# A Nanobody on an Acidic, Greasy Helix: A Walk Through the Mutants

The target was a polymerase nucleotidyl transferase domain-containing protein from the Parcubacteria group, possibly one domain of a longer chain. The binder was a nanobody, a single antibody domain that reaches its target mainly through three loops, CDR1 to CDR3.

The site posed a mixed chemical problem. Its core was a target helix carrying acids (D66, E70, E74) beside greasy side chains (W62, L63, L67, F72, L73). Next to it lay a strand with another acid, D78, and K18 added a positive charge at the edge. A binder here had to satisfy negative charge and cover hydrophobic surface with the same few loops.

Target sequence: MSQLSKQDKNALDEFKKKLADSSKYDLPNLILFGSKARGNARKNSDLDLLIIFKKLTPQKRWLVSDLATEIFLEREIDISPHVYSKKEYEDFLKLQTPFTLSIKKEGITV

Starting nanobody: QVQLVESGGGLVQAGDSLRLSCAASGLTLSGYVLGWFRQAPGREREFVASIGRYGGYAYGTDSVKGRFAISRDNAKNTMYLQMNSLKPEDTAVYYCAAAQVTSSGGKYAYWGQGTQVTVSS

Predicted complex (target, then binder):
Amino acid sequence: MSQLSKQDKNALDEFKKKLADSSKYDLPNLILFGSKARGNARKNSDLDLLIIFKKLTPQKRWLVSDLATEIFLEREIDISPHVYSKKEYEDFLKLQTPFTLSIKKEGITV
Amino acid sequence: QVQLVESGGGLVQAGDSLRLSCAASGLTLSGYVLGWFRQAPGREREFVASIGRYGGYAYGTDSVKGRFAISRDNAKNTMYLQMNSLKPEDTAVYYCAAAQVTSSGGKYAYWGQGTQVTVSS
């Protein structure tokens, strides 16, 4: 059960819209994780997002970083992006660390 | 000492154009995501436009889309807001801002003091 304020939801919706507008044919999969996804966030906790593109380029990494910074400037909400290619993410999941298992259990596709 | 200073505001008539400038000292704007905001009396500060560091990704809110354009001139360490087809509802104090991600992953922003734009009918 996520712990998203109205301000968090608005920031996330805008981030998704800008990212979709800029990504054209390679729309990434977005997964909320961390304390906001678990429902135990402290005040001012970041919005932790996994962002998974089919194919990752330096331009996509720059785009994500810039958009998160624009949202921070506009709304003072700190989106903390974690960007992977689909292959990197699948390889990461194969390690079955406590972290990756928590993503599978508690992550929220957004 | 970091400072952002807006200029180019003033009194104009509806339909006119203005170009706002924001000169930076104590920081190098090329490393920052840049933005313009405005605040009308009795209202909350409103996002106007932003531009990214790389690739020139620019975004403007719906109320100014097609009329306002944000730009940067990194060689002059200055950002701009070109405002065309001004309307009385564009009357506000306009603020520039510059934000970056620190090496520790946190985000930080600097703000200017504002310049008044007044659009009469």

Residues are numbered sequentially along each chain, not by an antibody scheme. In the starting model, the binder's R53 paired with the target's D66, and its K107 paired with D78. S50 hydrogen-bonded to E70, V33 sat against D66, T69 and E70, and the tyrosines Y54, Y57 and Y59 covered W62, L63 and K18.

These effects are computational: a model predicted both the structures and the outcomes, and no assay was run. Whether any of these designs binds in reality is unknown. Each mutant was compared with the current lead, the best design up to that point.

## 1. Y57→R in CDR2

Y57 lay in the second loop, its ring against the target's L63. The mutation swapped that ring for a long, positively charged chain.

Computed binding went down by a large margin, and the lead stayed as it was. The model did not place R57 with confidence, so no new contacts can be read. The likely reason is polarity: a charged group is a poor partner for leucine, whereas a tyrosine ring can cover it.

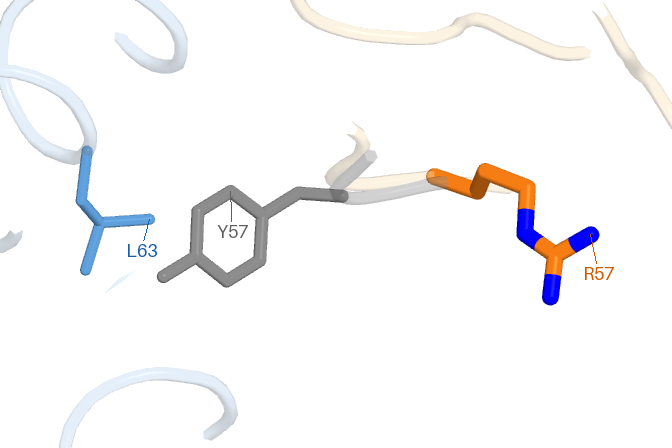
Y57→R laid onto the earlier design's pose, with the old side chain in gray, the new one in orange and the target's L63 in blue. Dashes in these pictures mark polar contacts in a single prediction; the discussion ignores those that don't recur across predictions.

## 2. I51→M in CDR2 with Y108→F in CDR3

Both positions sat at the margin of the interface. I51 only grazed the target's E70, and Y108 only grazed F72. The first mutation exchanged one greasy side chain for a more flexible one, and the second removed a hydroxyl.

The pair made a poorer predicted binder, so neither mutation was carried forward. Neither new side chain had a reliable position in the model. With such faint contacts to begin with, the interface does not explain the loss, and nothing here says which mutation was responsible.

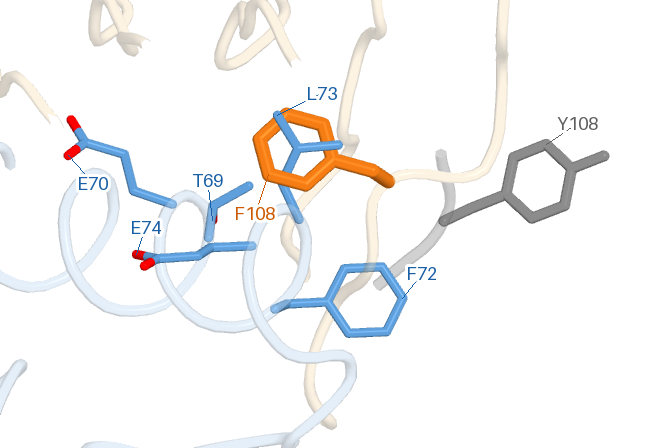
Y108→F laid onto the earlier design's pose, near the target's T69, E70, F72, L73 and E74.

## 3. G52→P in CDR2

G52 had no side chain to offer and made only marginal contact with the target's D66 and E70. Proline added a compact, rigid ring.

The predicted effect was close to nil, and the current lead was kept. P52 did settle against D66 and E70, and the neighboring Y54 picked up contact with Q59 on the target. Meanwhile Y57 lost its contact with L63. One plausible reading is that the gains and the loss roughly cancelled.

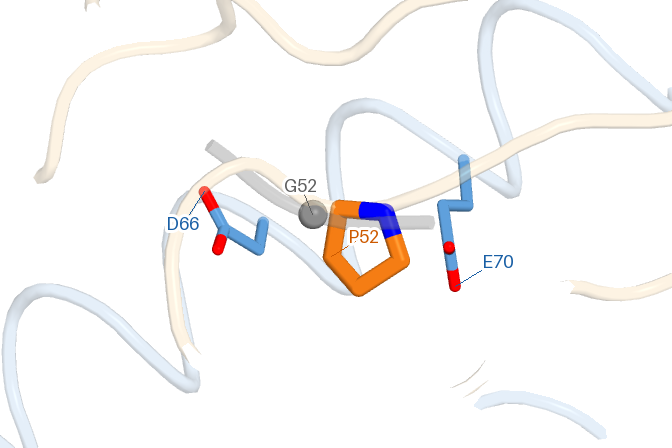
G52→P beside the target's D66 and E70.

## 4. S50→T and G52→L, both in CDR2

S50 was a small polar residue facing the target's E70, which it touched and hydrogen-bonded. G52, two positions along, still made only slight contact with D66 and E70. Threonine kept the hydroxyl of S50 but added a methyl group, while leucine put a greasy side chain where there had been none.

This double mutant was a much poorer predicted binder, and the lead did not change. The model gave no trustworthy placement for either residue. Added bulk beside E70 may have been the trouble, but the pair does not show which mutation did the harm.

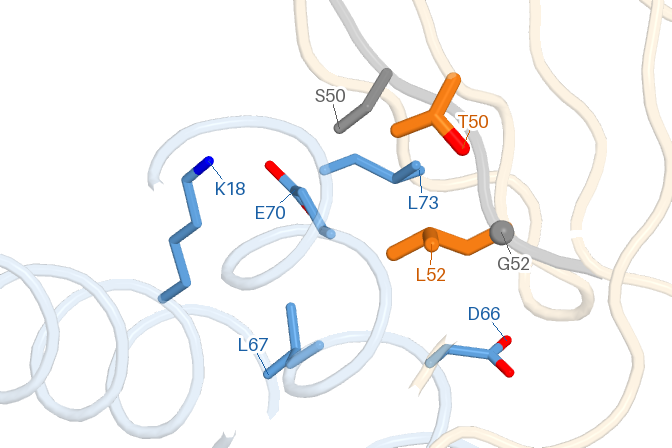
G52→L and S50→T near the target's K18, D66, L67, E70 and L73.

## 5. Q100→G in CDR3

Q100 belonged to the third loop and only brushed the target's T69. The mutation removed its whole side chain.

Computed binding went up, and G100 became part of the current lead. The contact with T69 was as faint after the change as before, so the contacts do not account for the gain. Glycine is smaller and more flexible than glutamine, which may have let the loop settle better, but that remains a guess.

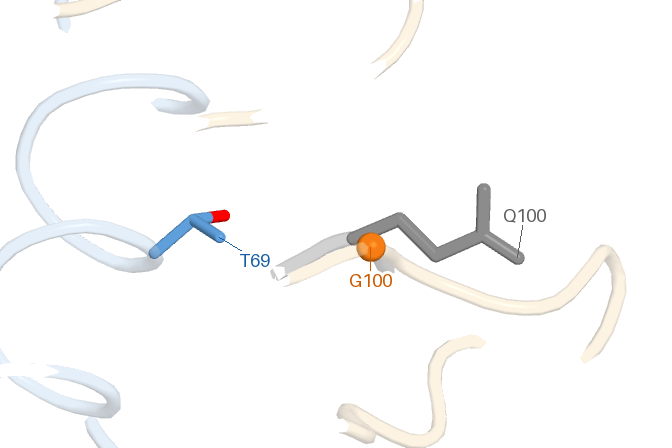
Q100→G beside the target's T69.

## 6. K107→R in CDR3

K107 was one of the busiest residues in the interface. It lay against the target's A68, T69 and F72, formed a salt bridge with D78, and used its side chain to hydrogen-bond the backbone of I79. Arginine kept the positive charge on a larger head group.

The predicted effect was negative, and K107 stayed in the lead. On paper R107 did everything lysine had done and more, adding a hydrogen bond to T69 and contact along D78. The listed contacts therefore fail to explain the result. It is a useful warning that a longer list of contacts need not mean a better design.

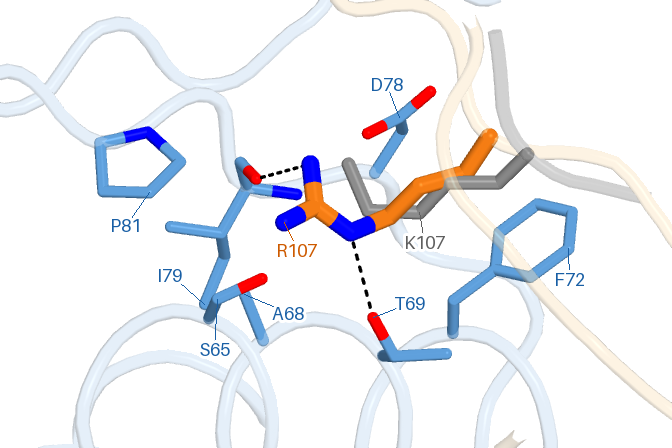
K107→R among the target's S65, A68, T69, F72, D78, I79 and P81.

## 7. S50→K in CDR2 with G100→N in CDR3

In the current lead, S50 made only light contact with the target's E70, and G100 was still just brushing T69. Lysine offered E70 an opposite charge. Asparagine put a polar side chain back at position 100.

Computed binding fell sharply, and both mutations were dropped. Neither new residue was positioned with any certainty. Opposite charges should attract, so charge alone gives no reason for the drop. Lysine's much greater size is a possible one, although the asparagine may share the blame.

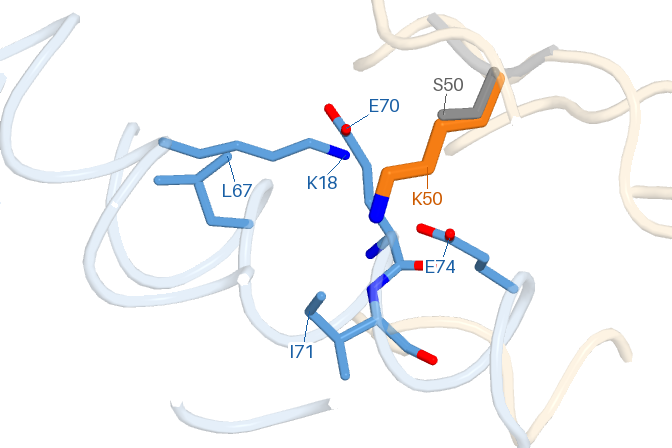
S50→K laid onto the earlier design's pose, near the target's K18, L67, E70, I71 and E74.

## 8. A99→Y in CDR3

A99 set its single methyl group against the target's L73. Tyrosine replaced it with a large aromatic ring.

This mutant came out as a far poorer predicted binder, leaving A99 in the lead. No dependable position emerged for Y99. The probable cause is size: a ring suits a greasy partner in principle, but there may have been no room for one here.

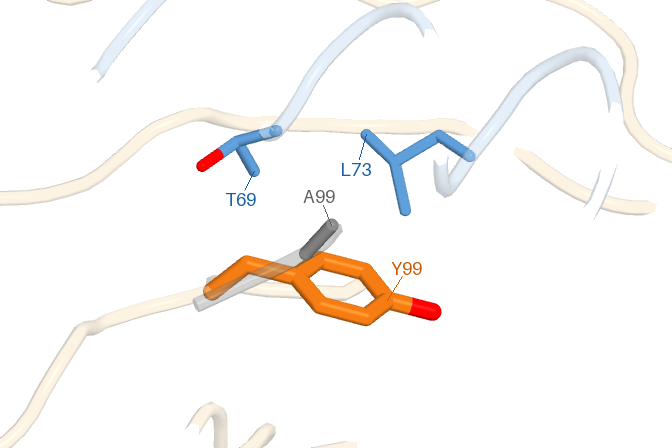
A99→Y near the target's T69 and L73.

## 9. R53→P in CDR2 with A99→G in CDR3

R53 held the target's D66 by a salt bridge, by close contact and by a hydrogen bond from its own backbone, and it also hydrogen-bonded S65. A99 still rested on L73. Proline removed the positive charge, and glycine removed the small methyl group.

The predicted effect was strongly negative, so R53 and A99 both remained. The model was unsure where either replacement belonged. Losing the charge that answered D66 is the likeliest reason, though the loss of A99's methyl group was never separated from it.

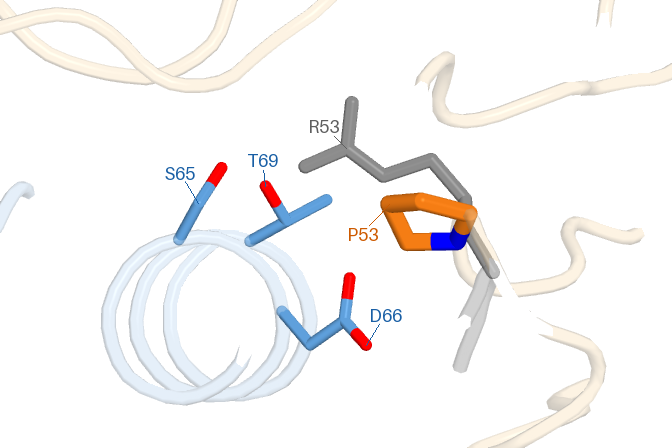
R53→P near the target's S65, D66 and T69.

## 10. G52→L in CDR2 with K107→Y in CDR3

G52's backbone hydrogen-bonded the target's E70 in the current lead. K107 kept its salt bridge with D78, its bond to the backbone of I79 and its contacts with A68, T69 and F72. The mutations gave position 52 a greasy side chain and traded the lysine's charge for an aromatic ring with a hydroxyl.

Together they made a better predicted binder, and both entered the lead. L52 now covered D66, L67 and E70. Y107 gave up the salt bridge but kept the hydrogen bond to I79's backbone and lay against A68, T69, F72 and D78. Y54 lost its packing against D66. Greater hydrophobic cover is a reasonable explanation, but the credit cannot be divided between the two.

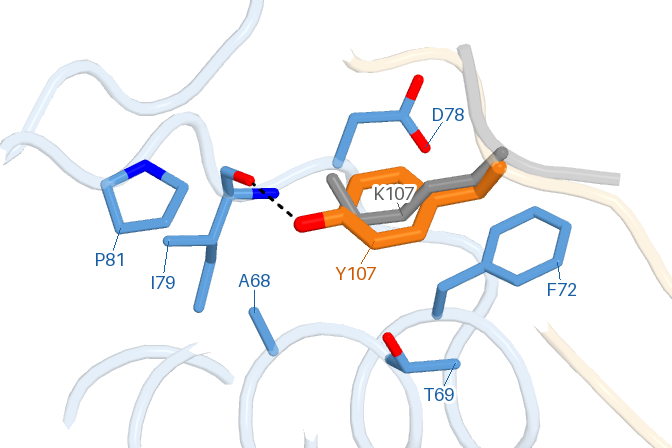
K107→Y among the target's A68, T69, F72, D78, I79 and P81.

## 11. S50→D in CDR2

S50 was again hydrogen-bonded to the target's E70 and resting against it. Aspartate was only a little larger, but it brought a negative charge.

Computed binding dropped a long way, and S50 was retained. The model could not settle D50 in the interface. Two acids facing each other would be expected to repel. Since S50→K had also fared badly as part of a pair, the position may resist more than one kind of change.

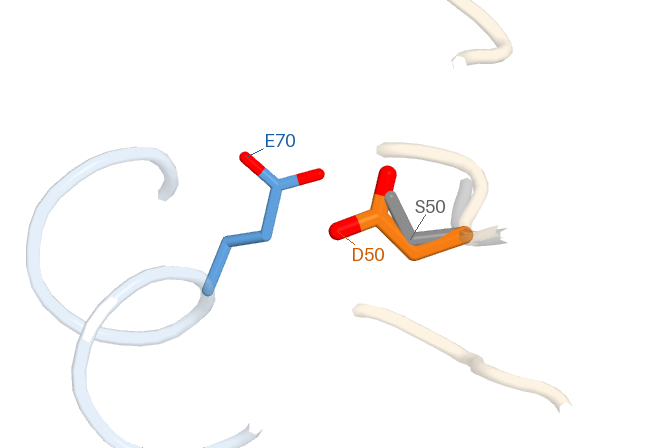
S50→D laid onto the earlier design's pose, beside the target's E70.

## 12. L52→I in CDR2 with Y107→K in CDR3

L52 lay across the target's D66, L67 and E70. Y107 touched A68, T69, F72 and D78 and hydrogen-bonded I79's backbone. Isoleucine moved the branch of the greasy side chain closer to the backbone, while lysine restored the residue that position 107 had started with.

The double mutant was a poorer predicted binder, and the lead held. I52 no longer reached L67. K107 recovered its salt bridge with D78 and kept the bond to I79, yet that did not rescue the design. Reduced greasy contact is a fair inference, with the two mutations still tangled together.

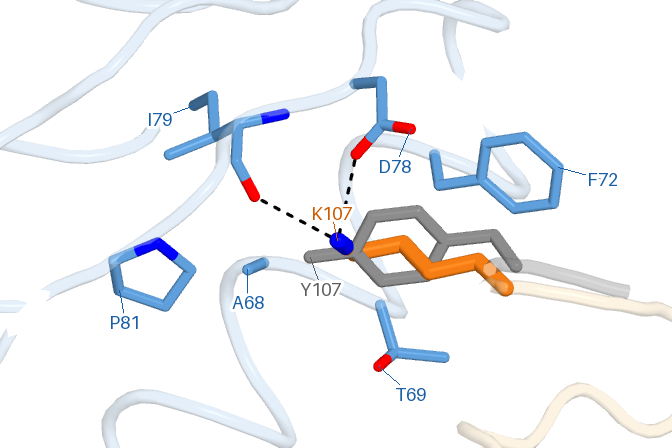
Y107→K among the target's A68, T69, F72, D78, I79 and P81.

## 13. G31→N in CDR1 with Y54→F in CDR2

G31 had no steady contact with the target. Y54 covered W62 with its ring and hydrogen-bonded D66 through its backbone. Asparagine added a polar side chain at 31, and phenylalanine removed the hydroxyl at 54.

Computed binding barely moved, so the lead was left alone. N31 found no steady partner. F54 still covered W62 and now also lay against D66, though the backbone hydrogen bond was no longer seen. The aromatic ring probably matters more than its hydroxyl at this spot.

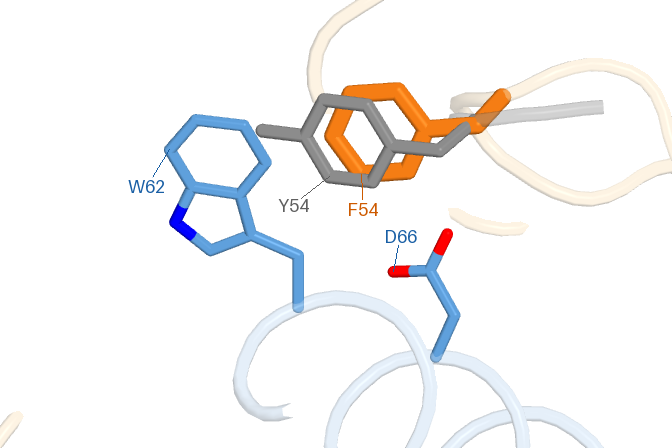
Y54→F beside the target's W62 and D66.

## 14. A58→T in CDR2 with S104→G in CDR3

A58 made slight contact with the target's K18 and E70, while S104 touched nothing steadily. The first mutation added a hydroxyl and some bulk, and the second stripped a side chain away.

The predicted effect was positive, and both mutations joined the lead. Neither T58 nor G104 held a steady contact of its own. The changes appeared next door: Y59 now lay against E70, and A99 against F72. An indirect effect on the loops is possible, but the contacts do not show which mutation produced it.

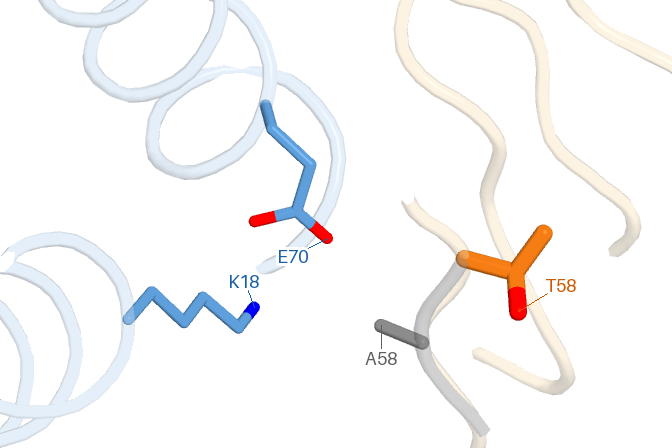
A58→T near the target's K18 and E70.

## 15. Y54→F in CDR2 with Y107→F in CDR3

Y54 sat on the target's W62, with its backbone bonded to D66. Y107 covered A68, T69, F72 and D78, and its side chain hydrogen-bonded the backbone of I79. Both mutations removed a hydroxyl and left the ring.

This was a far poorer predicted binder, and both tyrosines stayed. F54 kept its partners. F107 kept its packing but lost the bond to I79. Elsewhere, T58 gained contact and a hydrogen bond with E70, while Y57 lost S22 and Y59 lost K18 and L67. Because Y54→F had been nearly neutral in an earlier pair, suspicion falls on the missing hydroxyl at 107, without proof.

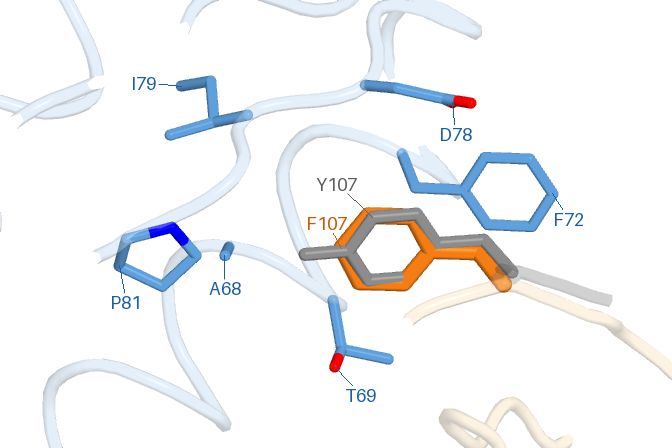
Y107→F among the target's A68, T69, F72, D78, I79 and P81.

## 16. V33→I in CDR1 with Y59→S in CDR2

V33 rested on the target's D66, T69 and E70. Y59 spread its ring over K18, L67 and E70. Isoleucine was a slightly larger greasy residue, whereas serine was small and polar.

The predicted effect was heavily negative, and the lead was unchanged. I33 touched the same three residues as before. S59 hydrogen-bonded K18 and E70 but lost the contact with L67, and Y57 came away from S22. Loss of the broad aromatic surface at 59 is the likelier cause, though V33→I was not tested alone.

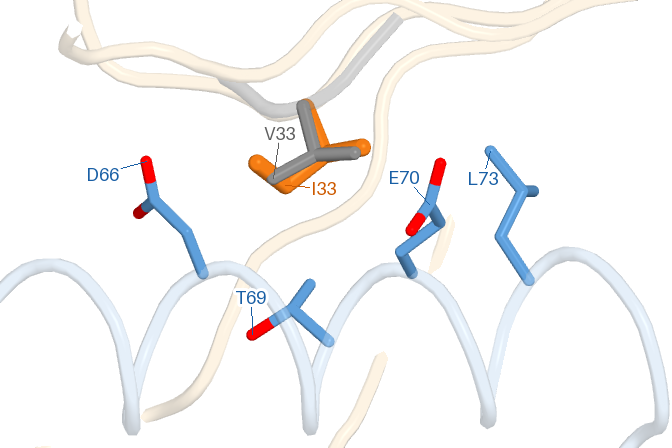
V33→I near the target's D66, T69, E70 and L73.

## 17. G31→N in CDR1 with Y108→T in CDR3

G31 still had no steady partner, and Y108 only skimmed the target's F72. The mutations added a polar side chain at 31 and replaced a ring with a small, hydroxyl-bearing residue at 108.

The result was about level with the current lead, which therefore stood. N31 remained without a steady contact, and T108 skimmed F72 much as tyrosine had. Side chains that contribute so little to the interface can probably change at little cost.

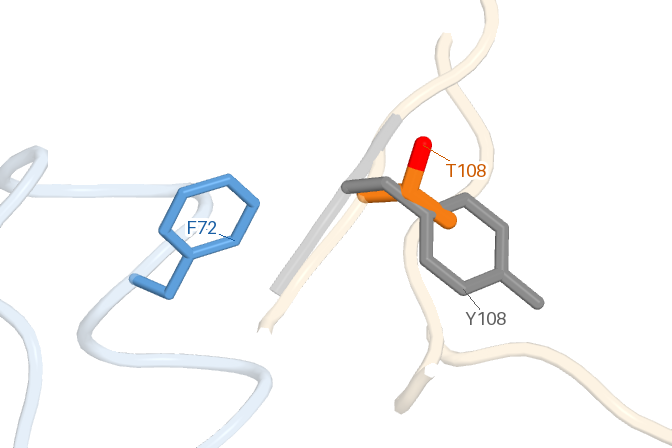
Y108→T beside the target's F72.

## What this target wants from a binder

The final lead carried G52→L, A58→T, Q100→G, S104→G and K107→Y, and it was a far better predicted binder than the starting design.

Final nanobody: QVQLVESGGGLVQAGDSLRLSCAASGLTLSGYVLGWFRQAPGREREFVASILRYGGYTYGTDSVKGRFAISRDNAKNTMYLQMNSLKPEDTAVYYCAAAGVTSGGGYYAYWGQGTQVTVSS

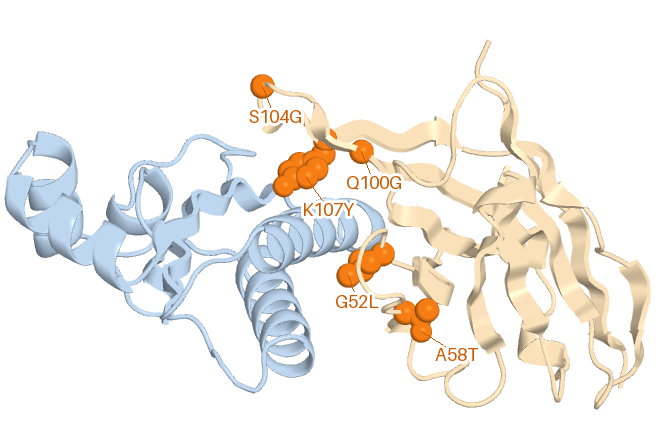
The whole final complex, with the target in pale blue, the binder in pale orange and the side chains that differ from the start as orange spheres.

The predictions favor a binder that answers the helix's acids at a few points and covers its greasy face elsewhere. For the acids, keep arginine at 53 to pair with D66; its removal was tested only alongside a change at 99. Keep serine at 50, next to E70. Aspartate failed there alone, and threonine and lysine failed in pairs, so neither added bulk nor added charge looks welcome.

For the greasy surface, keep tyrosine at 57 over L63 and S22, and avoid arginine there. Keep an aromatic residue at 54 for W62, and tyrosine at 59 across K18, L67 and E70, though the case for 59 rests on a pair. Leucine at 52 looks useful for reaching L67, but it was never isolated, and it also appeared in a losing pair with S50→T.

In CDR3, tyrosine at 107 appears to suit its mixed surroundings, combining a ring with a hydroxyl that reaches I79's backbone. That evidence, too, comes from pairs. Keep alanine at 99: tyrosine was clearly unfavorable, and glycine lost in a pair. Glycine at 100 was favored on its own, for reasons the contacts do not reveal.

Positions 31 and 108 look more forgiving, although Y108→F did lose alongside I51→M. The framework contacts, F37 and W111 on L73, F47 on E74 and R45 paired with E76, were never varied, so their importance remains open.